The target was zinc uptake regulation protein, a bacterial regulator of genes for zinc import. An antibody Fv was modelled against a largely helical site on it, where a small hydrophobic patch lay among polar and charged side chains. All structures and binding effects described here came from computation, and none was measured in an experiment.

Target sequence: MTTAPLGGSNTAPVRGRSTRQRAAVAAALDEVDEFRSAQELHDMLKHRGDSVGLTTVYRTLQSLADAGEVDVLRTSDGESVYRRCSSGDHHHHLVCRVCGKAVEVEGPAVEKWAESIASQHGYVNVAHTVEIFGTCESCAASPAP

Starting Fv: VH: QVQLQESGPGLVKPSETLSLTCTVSGFSITSSLIHWVRQAPGKGLEWLGVIDPNGNTDYNTPFTSRLTISVDTSKNQFSLKLSSVTAADTAVYYCARSELGYFEHWGQGTLVTVSS VL: EIVLTQSPDFQSVTPKEKVTITCRASQSVSRYLHWYQQKPDQSPKLLIKHASTLQSGIPSRFSGSGSGTDFTLTINSLEAEDAATYYCQQDDDDYLTFGQGTKLEIK

Computed backbone of the complex, before any changes:
Amino acid sequence: MTTAPLGGSNTAPVRGRSTRQRAAVAAALDEVDEFRSAQELHDMLKHRGDSVGLTTVYRTLQSLADAGEVDVLRTSDGESVYRRCSSGDHHHHLVCRVCGKAVEVEGPAVEKWAESIASQHGYVNVAHTVEIFGTCESCAASPAP
Amino acid sequence: QVQLQESGPGLVKPSETLSLTCTVSGFSITSSLIHWVRQAPGKGLEWLGVIDPNGNTDYNTPFTSRLTISVDTSKNQFSLKLSSVTAADTAVYYCARSELGYFEHWGQGTLVTVSS
Amino acid sequence: EIVLTQSPDFQSVTPKEKVTITCRASQSVSRYLHWYQQKPDQSPKLLIKHASTLQSGIPSRFSGSGSGTDFTLTINSLEAEDAATYYCQQDDDDYLTFGQGTKLEIK
Repeated sequence: MTTAPLGGSNTAPVRGRSTRQRAAVAAALDEVDEFRSAQELHDMLKHRGDSVGLTTVYRTLQSLADAGEVDVLRTSDGESVYRRCSSGDHHHHLVCRVCGKAVEVEGPAVEKWAESIASQHGYVNVAHTVEIFGTCESCAASPAP
Repeated sequence: QVQLQESGPGLVKPSETLSLTCTVSGFSITSSLIHWVRQAPGKGLEWLGVIDPNGNTDYNTPFTSRLTISVDTSKNQFSLKLSSVTAADTAVYYCARSELGYFEHWGQGTLVTVSS
Repeated sequence: EIVLTQSPDFQSVTPKEKVTITCRASQSVSRYLHWYQQKPDQSPKLLIKHASTLQSGIPSRFSGSGSGTDFTLTINSLEAEDAATYYCQQDDDDYLTFGQGTKLEIK
């Protein structure tokens, strides 16, 4: 089996199966703008004819998230959903709870509020995450539930 | 508190189908994989297969023709069926949960004996 | 299939001694190797994940090391309760496998 190098010039004569499988998962993430569950990503890979098992998909998604290459969110049901990071150091997302479509948003007012609250309580070096869940325009136009 | 509990008949006749249920609670099944692992008396651990909440499965190669793993999310239940059993299938059967490829939580196991 | 071979199969050990168990993979599994303890009539219990990360609640006398194909579980000062069978397990492949086990008994 022949594979292309991943993201660099560190090519070995023989590439392991896990490197090719990681590339396949990353490529599936690049095809969509929506947050997707591990199960949905596995289904996408299967329909593309990629031979990637369940355990590999879950492990690869966590590895990509740990490397900062994907964003991870928890839905209200506790499910983890994943999307390729766009550029930028700080992301807030507006996520459709029906279809998973996401928009990266800037929130200067939220940033200022978070800084103000932290200052009020004497906290320093603060970090925060904000995700907003709703129903997108196209899903709201579909009244069938 | 994460719990997994296997249930099913302790005795199965040769050539019949072994059928087990794993009932789970205390964790989000939407991001978890449920595995089945067995251990013949006095022997090591043998991985059988895995299922996700949508019903996608991977089976260990020797079992692909005999093994069916399924899920009923409304009941928080996972099922294992192993057809055409022989004495070699006598084992303690475990269900176990993973998110990252290691098994943090195991059921207590249930012994299934295949005997006439 | 990735075969995991443990060594030794059996070891009789004295309390307070340092014990080393090895696991060798037939091909690289990177750091995707985990260790379990199983006492008689009990389910396996996770000790070490990702080669060297101690699971919460596991005593610090347990440690793991290695990457690629060669891995080691170490018990730095054996206690009587550590008499058990120990297994390594990999998940680098779609088909998970376990080592054959190492049984430790107290002298």

Residues are numbered sequentially along each chain, without an antibody numbering scheme. In the starting model, heavy-chain Leu33 lay against target Leu54 and Tyr58, while CDR-H2 reached target Gln39, His42, Lys46 and Leu54. A run of aspartates in CDR-L3 formed salt bridges with target Arg17 and Arg59. Each mutant was made from, and compared with, the best design so far, called the baseline.

## Mutant 1: heavy-chain D52F + P53L

Heavy-chain D52F + P53L was predicted to weaken binding greatly. Heavy-chain Asp52 and Pro53 had both rested against target Gln39, and Asp52 also touched target Leu54. The mutant could not be placed reliably on the target, so its contacts were unknown. Added bulk or the loss of proline's rigidity may have disturbed the loop.

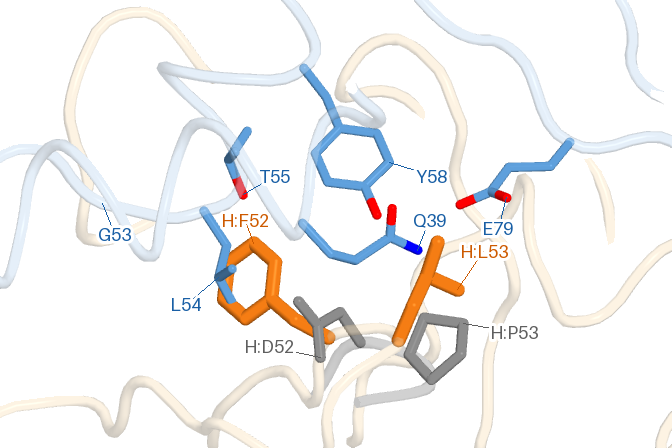
Heavy-chain D52F + P53L laid onto the baseline pose near target Gln39 and Leu54, with old side chains in gray, new ones in orange and target residues in blue. Throughout, dashed lines are the polar contacts of just the one model drawn; the description keeps to bonds found in a majority of the models.

## Mutant 2: heavy-chain D52N + N54R

Heavy-chain D52N + N54R ranked higher and became the baseline. Heavy-chain Asn52 kept the contact with target Leu54 but no longer reached Gln39, which heavy-chain Arg54 touched as the asparagine had. Removing a negative charge and adding a positive one plausibly suited the nearby acidic target residues Glu40 and Asp43, although neither change was tested alone.

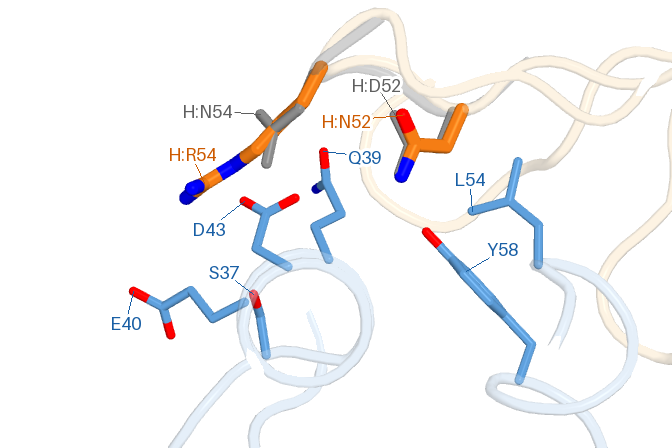
Heavy-chain D52N + N54R with target Gln39, Glu40, Asp43 and Leu54.

## Mutant 3: heavy-chain L33H

The heavy-chain L33H mutant was expected to be a much weaker binder. The leucine had nestled against target Leu54, Thr55 and Tyr58, and no dependable binding mode emerged with histidine. A polar, rigid ring was probably a poor match for this largely hydrophobic patch.

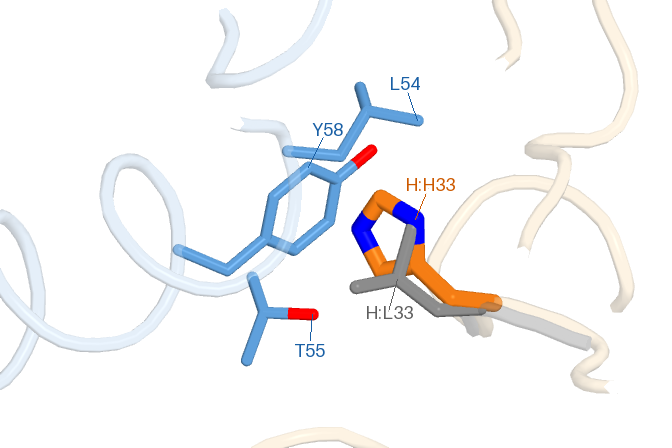
Heavy-chain L33H laid onto the baseline pose beside target Leu54, Thr55 and Tyr58.

## Mutant 4: heavy-chain R54Y + E99W

Heavy-chain R54Y + E99W was expected to reduce affinity sharply. In the baseline, heavy-chain Arg54 lay along target Gln39, and heavy-chain Glu99 only grazed target Tyr58. The mutant's placement was uncertain. The large aromatic rings may have been hard to accommodate, but the loss could not be assigned to either.

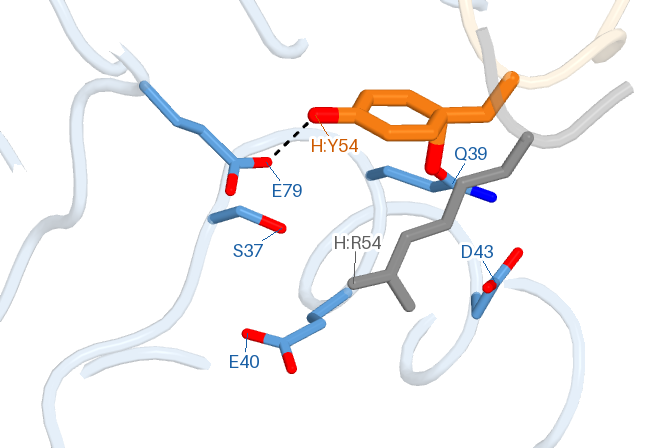
Heavy-chain R54Y with target Gln39, Glu40 and Asp43.

## Mutant 5: light-chain Y32D

With light-chain Y32D, the design ranked lower. The tyrosine had leaned on target Arg59, whereas the aspartate formed a salt bridge with target Arg17. Across the interface, heavy-chain Pro53 lost touch with target Gln39. The new ion pair apparently did not repay the lost packing, perhaps because charged groups must shed water to pair.

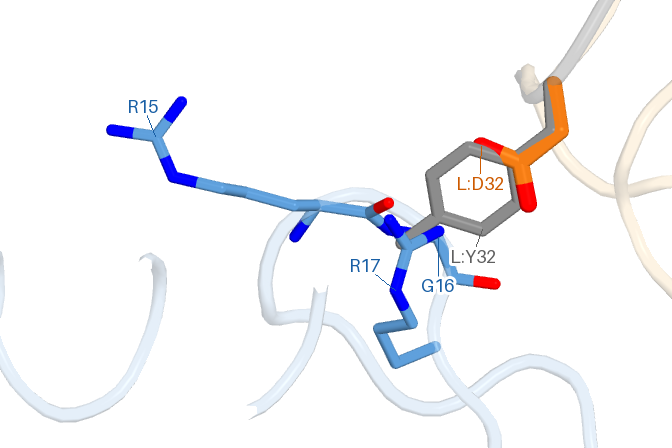
Light-chain Y32D near target Arg15, Gly16 and Arg17, with the baseline laid onto the mutant's pose.

## Mutant 6: light-chain Y32L + L96Y

Light-chain Y32L + L96Y ranked far lower than the baseline. Light-chain Tyr32 had contacted target Arg59, and light-chain Leu96 had sat against target Thr55. With no trustworthy model of the new complex, the cause remained open: the loss of a flat ring beside the arginine and crowding at the threonine were both possible.

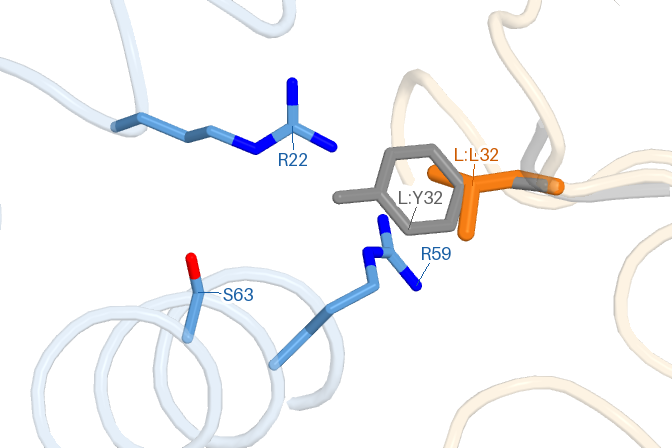
Light-chain Y32L with target Arg22, Arg59 and Ser63.

## Mutant 7: heavy-chain I51W

The single change heavy-chain I51W was predicted to weaken binding severely. The isoleucine had made only glancing contact with target Leu54, and the mutant found no convincing position on the target. Direct contacts therefore did not explain the result. This position usually faces into the antibody domain, where tryptophan could have distorted the base of CDR-H2.

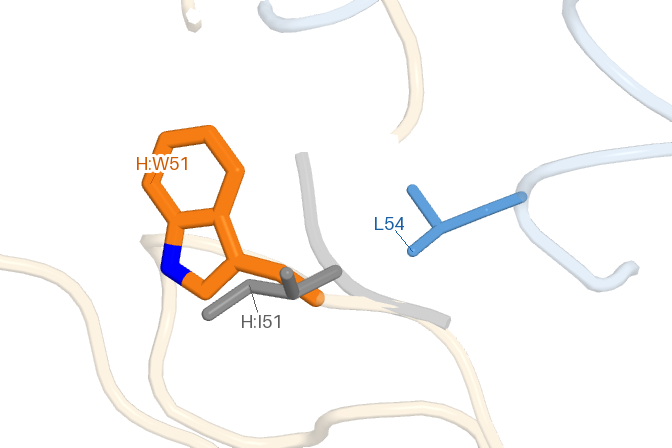
Heavy-chain I51W laid onto the baseline pose near target Leu54.

## Mutant 8: heavy-chain T57R + D58E

Heavy-chain T57R + D58E was expected to reduce affinity. Like the threonine, heavy-chain Arg57 scarcely reached target Leu54. Heavy-chain Glu58 preserved the aspartate's contact with target Gly53 and its hydrogen bond to the target Leu54 backbone, and it added packing against that leucine. Elsewhere, heavy-chain Thr30 met target Glu79, while heavy-chain Pro53 parted from target Gln39. These exchanges suggested a small shift in the fit but gave no clear reason for the decline.

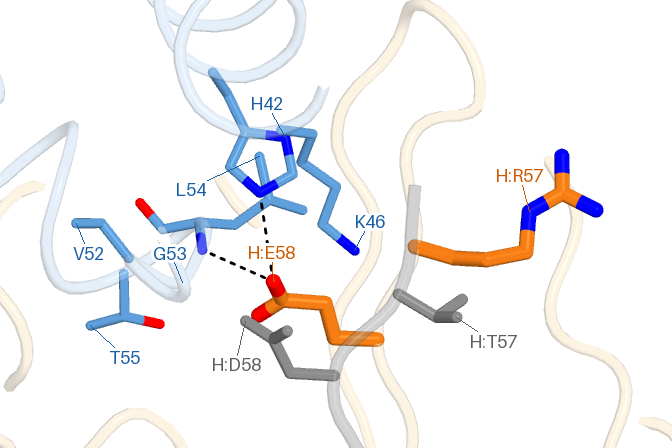
Heavy-chain T57R + D58E with target Gly53, Leu54 and Thr55.

## Mutant 9: heavy-chain T30R

Heavy-chain T30R was expected to enhance affinity and was carried into the baseline. The backbone hydrogen bond from this position to target Gln39 survived, while the arginine added a salt bridge to target Asp77 and lay against target Glu79. The benefit most likely arose because a long, positive side chain could engage an acidic patch that threonine had left largely unused.

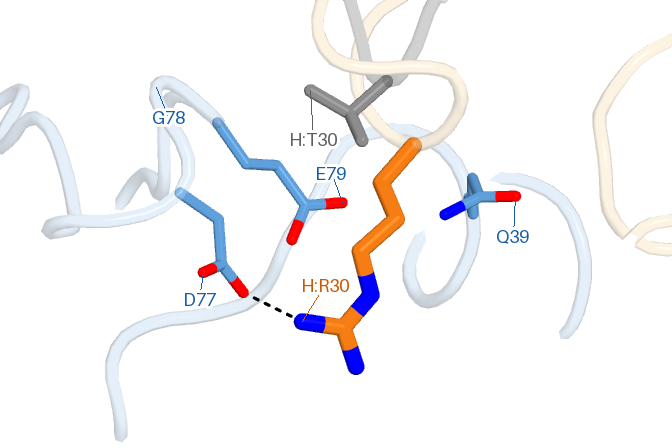
Heavy-chain T30R with target Gln39, Asp77 and Glu79.

## Mutant 10: heavy-chain R54N + N56R

Heavy-chain R54N + N56R was predicted to weaken binding. In the current baseline, heavy-chain Arg54 made a salt bridge with target Asp43 and a backbone hydrogen bond to target Gln39; asparagine retained only the packing against Gln39. Heavy-chain Asn56 had hydrogen-bonded to target Asp43 and Lys46. Arginine in its place still touched target His42 and Leu54 and took over the salt bridge to Asp43, but it brought a positive charge close to Lys46. That repulsion and the lost hydrogen bonds may both have contributed.

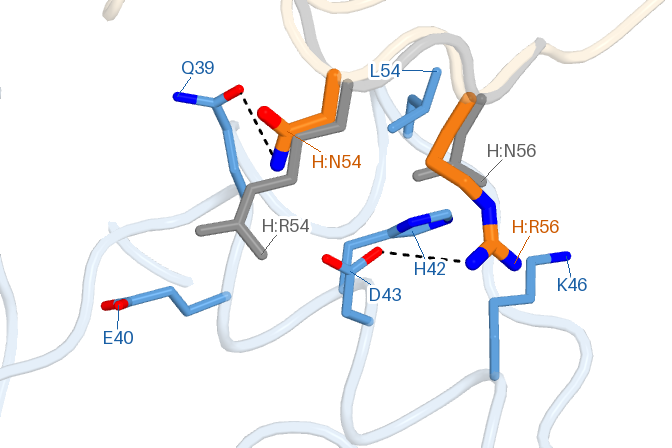
Heavy-chain R54N + N56R with target Gln39, His42, Asp43 and Lys46.

## Mutant 11: heavy-chain P53A + L100Y

The heavy-chain P53A + L100Y mutant was expected to be a stronger binder, and it replaced the baseline. Heavy-chain Ala53 only brushed target Gln39, where the proline had packed, and heavy-chain Tyr100 rested on target Gln62 as the leucine had. Heavy-chain Arg30 also gained a salt bridge with target Glu79. A broader surface against the glutamine or a more relaxed CDR-H2 could have helped, but their effects were not separated.

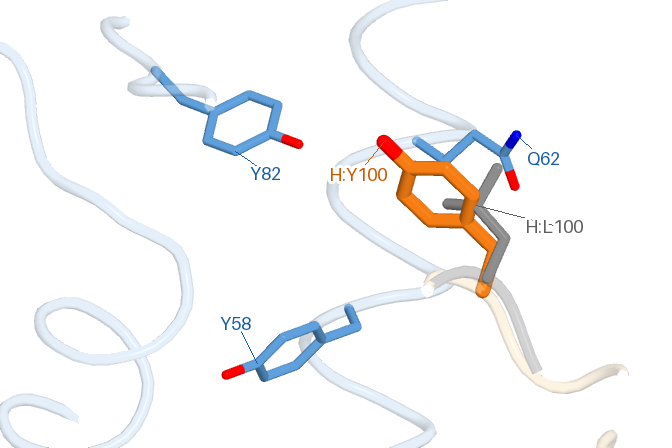
Heavy-chain L100Y with target Tyr58, Gln62 and Tyr82.

## Mutant 12: heavy-chain R30T + L33T

Heavy-chain R30T + L33T ranked lower. Heavy-chain Thr30 touched target Gln39 and Glu79 but could not keep the arginine's salt bridges to Asp77 and Glu79. Heavy-chain Thr33 still met target Tyr58 but lost the leucine's contact with target Leu54. The mutant thus gave up both charge pairing and hydrophobic packing, and either could have mattered.

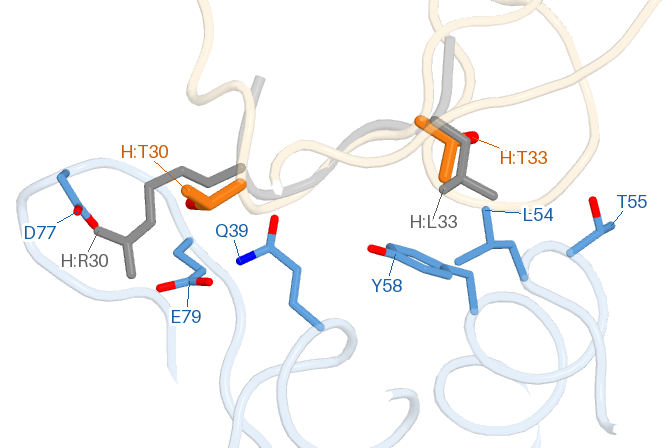
Heavy-chain R30T + L33T with target Leu54, Tyr58, Asp77 and Glu79.

## Mutant 13: heavy-chain R54F + light-chain H50Y

Heavy-chain R54F + light-chain H50Y was expected to reduce affinity. The phenylalanine stayed against target Gln39, but the arginine's salt bridge to target Asp43 disappeared. Light-chain His50 had made no consistent contact, and tyrosine there only skimmed target Gln62. Loss of the ion pair was the simplest explanation, though the paired changes left it unproven.

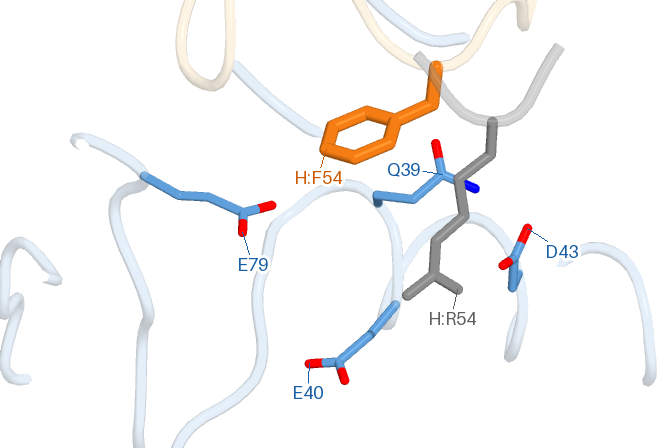
Heavy-chain R54F with target Gln39, Glu40 and Asp43.

## Mutant 14: heavy-chain G55R + N56D

With heavy-chain G55R + N56D, the Fv was expected to be a weaker binder. Neither residue at heavy-chain position 55 engaged the target steadily. Heavy-chain Asp56 kept the packing against target His42 and Leu54, hydrogen-bonded to His42 and formed a salt bridge with target Lys46, but it lost the asparagine's hydrogen bond to target Asp43. A negative charge near Asp43 may have offset the gains, or replacing glycine may have strained the turn.

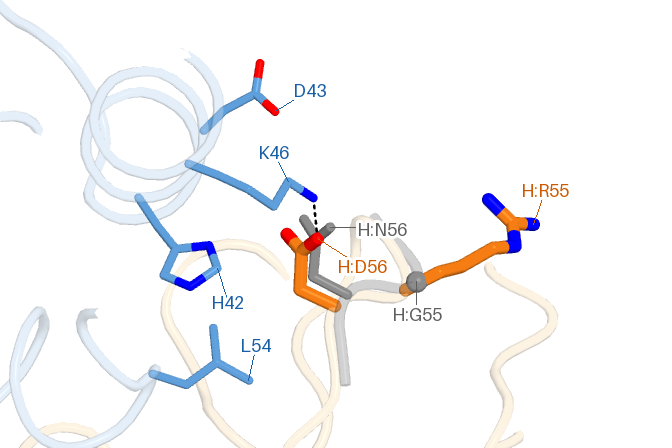
Heavy-chain G55R + N56D with target His42, Asp43, Lys46 and Leu54.

## The final design

The best design was mutant 11, which carried heavy-chain T30R + D52N + P53A + N54R + L100Y and an unchanged light chain. It ranked far higher than the starting Fv, and its interface was predicted with moderate confidence.

Final Fv: VH: QVQLQESGPGLVKPSETLSLTCTVSGFSIRSSLIHWVRQAPGKGLEWLGVINARGNTDYNTPFTSRLTISVDTSKNQFSLKLSSVTAADTAVYYCARSEYGYFEHWGQGTLVTVSS VL: EIVLTQSPDFQSVTPKEKVTITCRASQSVSRYLHWYQQKPDQSPKLLIKHASTLQSGIPSRFSGSGSGTDFTLTINSLEAEDAATYYCQQDDDDYLTFGQGTKLEIK

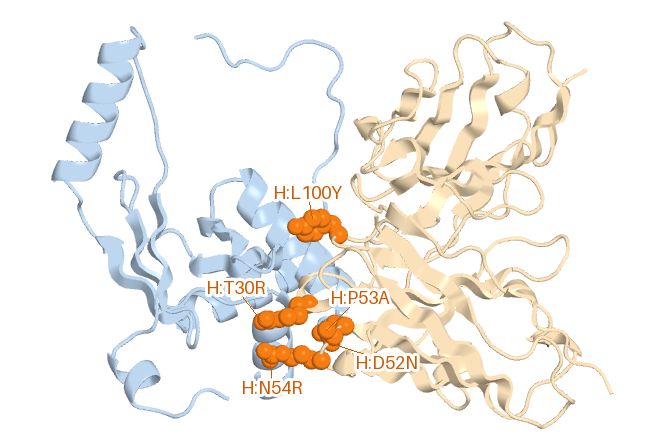
The final complex, with the target in pale blue, the Fv in pale orange and side chains that differ from the start as orange spheres.

The predictions favored a hydrophobic contact flanked by complementary charges. Heavy-chain Leu33 covered target Leu54 and Tyr58, with heavy-chain Val50 and Asn52 also against that leucine and heavy-chain Asp58 bonded to its backbone. Long, positive side chains suited heavy-chain position 30, facing target Asp77 and Glu79, and heavy-chain position 54, facing target Asp43. Neutral, polar heavy-chain Asn56 bridged the oppositely charged target Asp43 and Lys46. On the basic side of the site, light-chain Asp91 and Asp93 paired with target Arg59 and Arg17, although these aspartates were never varied. Aromatic rings fitted at light-chain position 32, against target Arg59, and heavy-chain position 100, against target Gln62.

The predictions disfavored designs with polar residues at heavy-chain position 33, charges at heavy-chain position 56, aromatic rings at heavy-chain positions 51, 52 or 54, or replacements for light-chain Tyr32, though much of this evidence came from paired changes. A new salt bridge was not enough in itself, and appeared most useful where the surrounding packing and hydrogen bonds were preserved.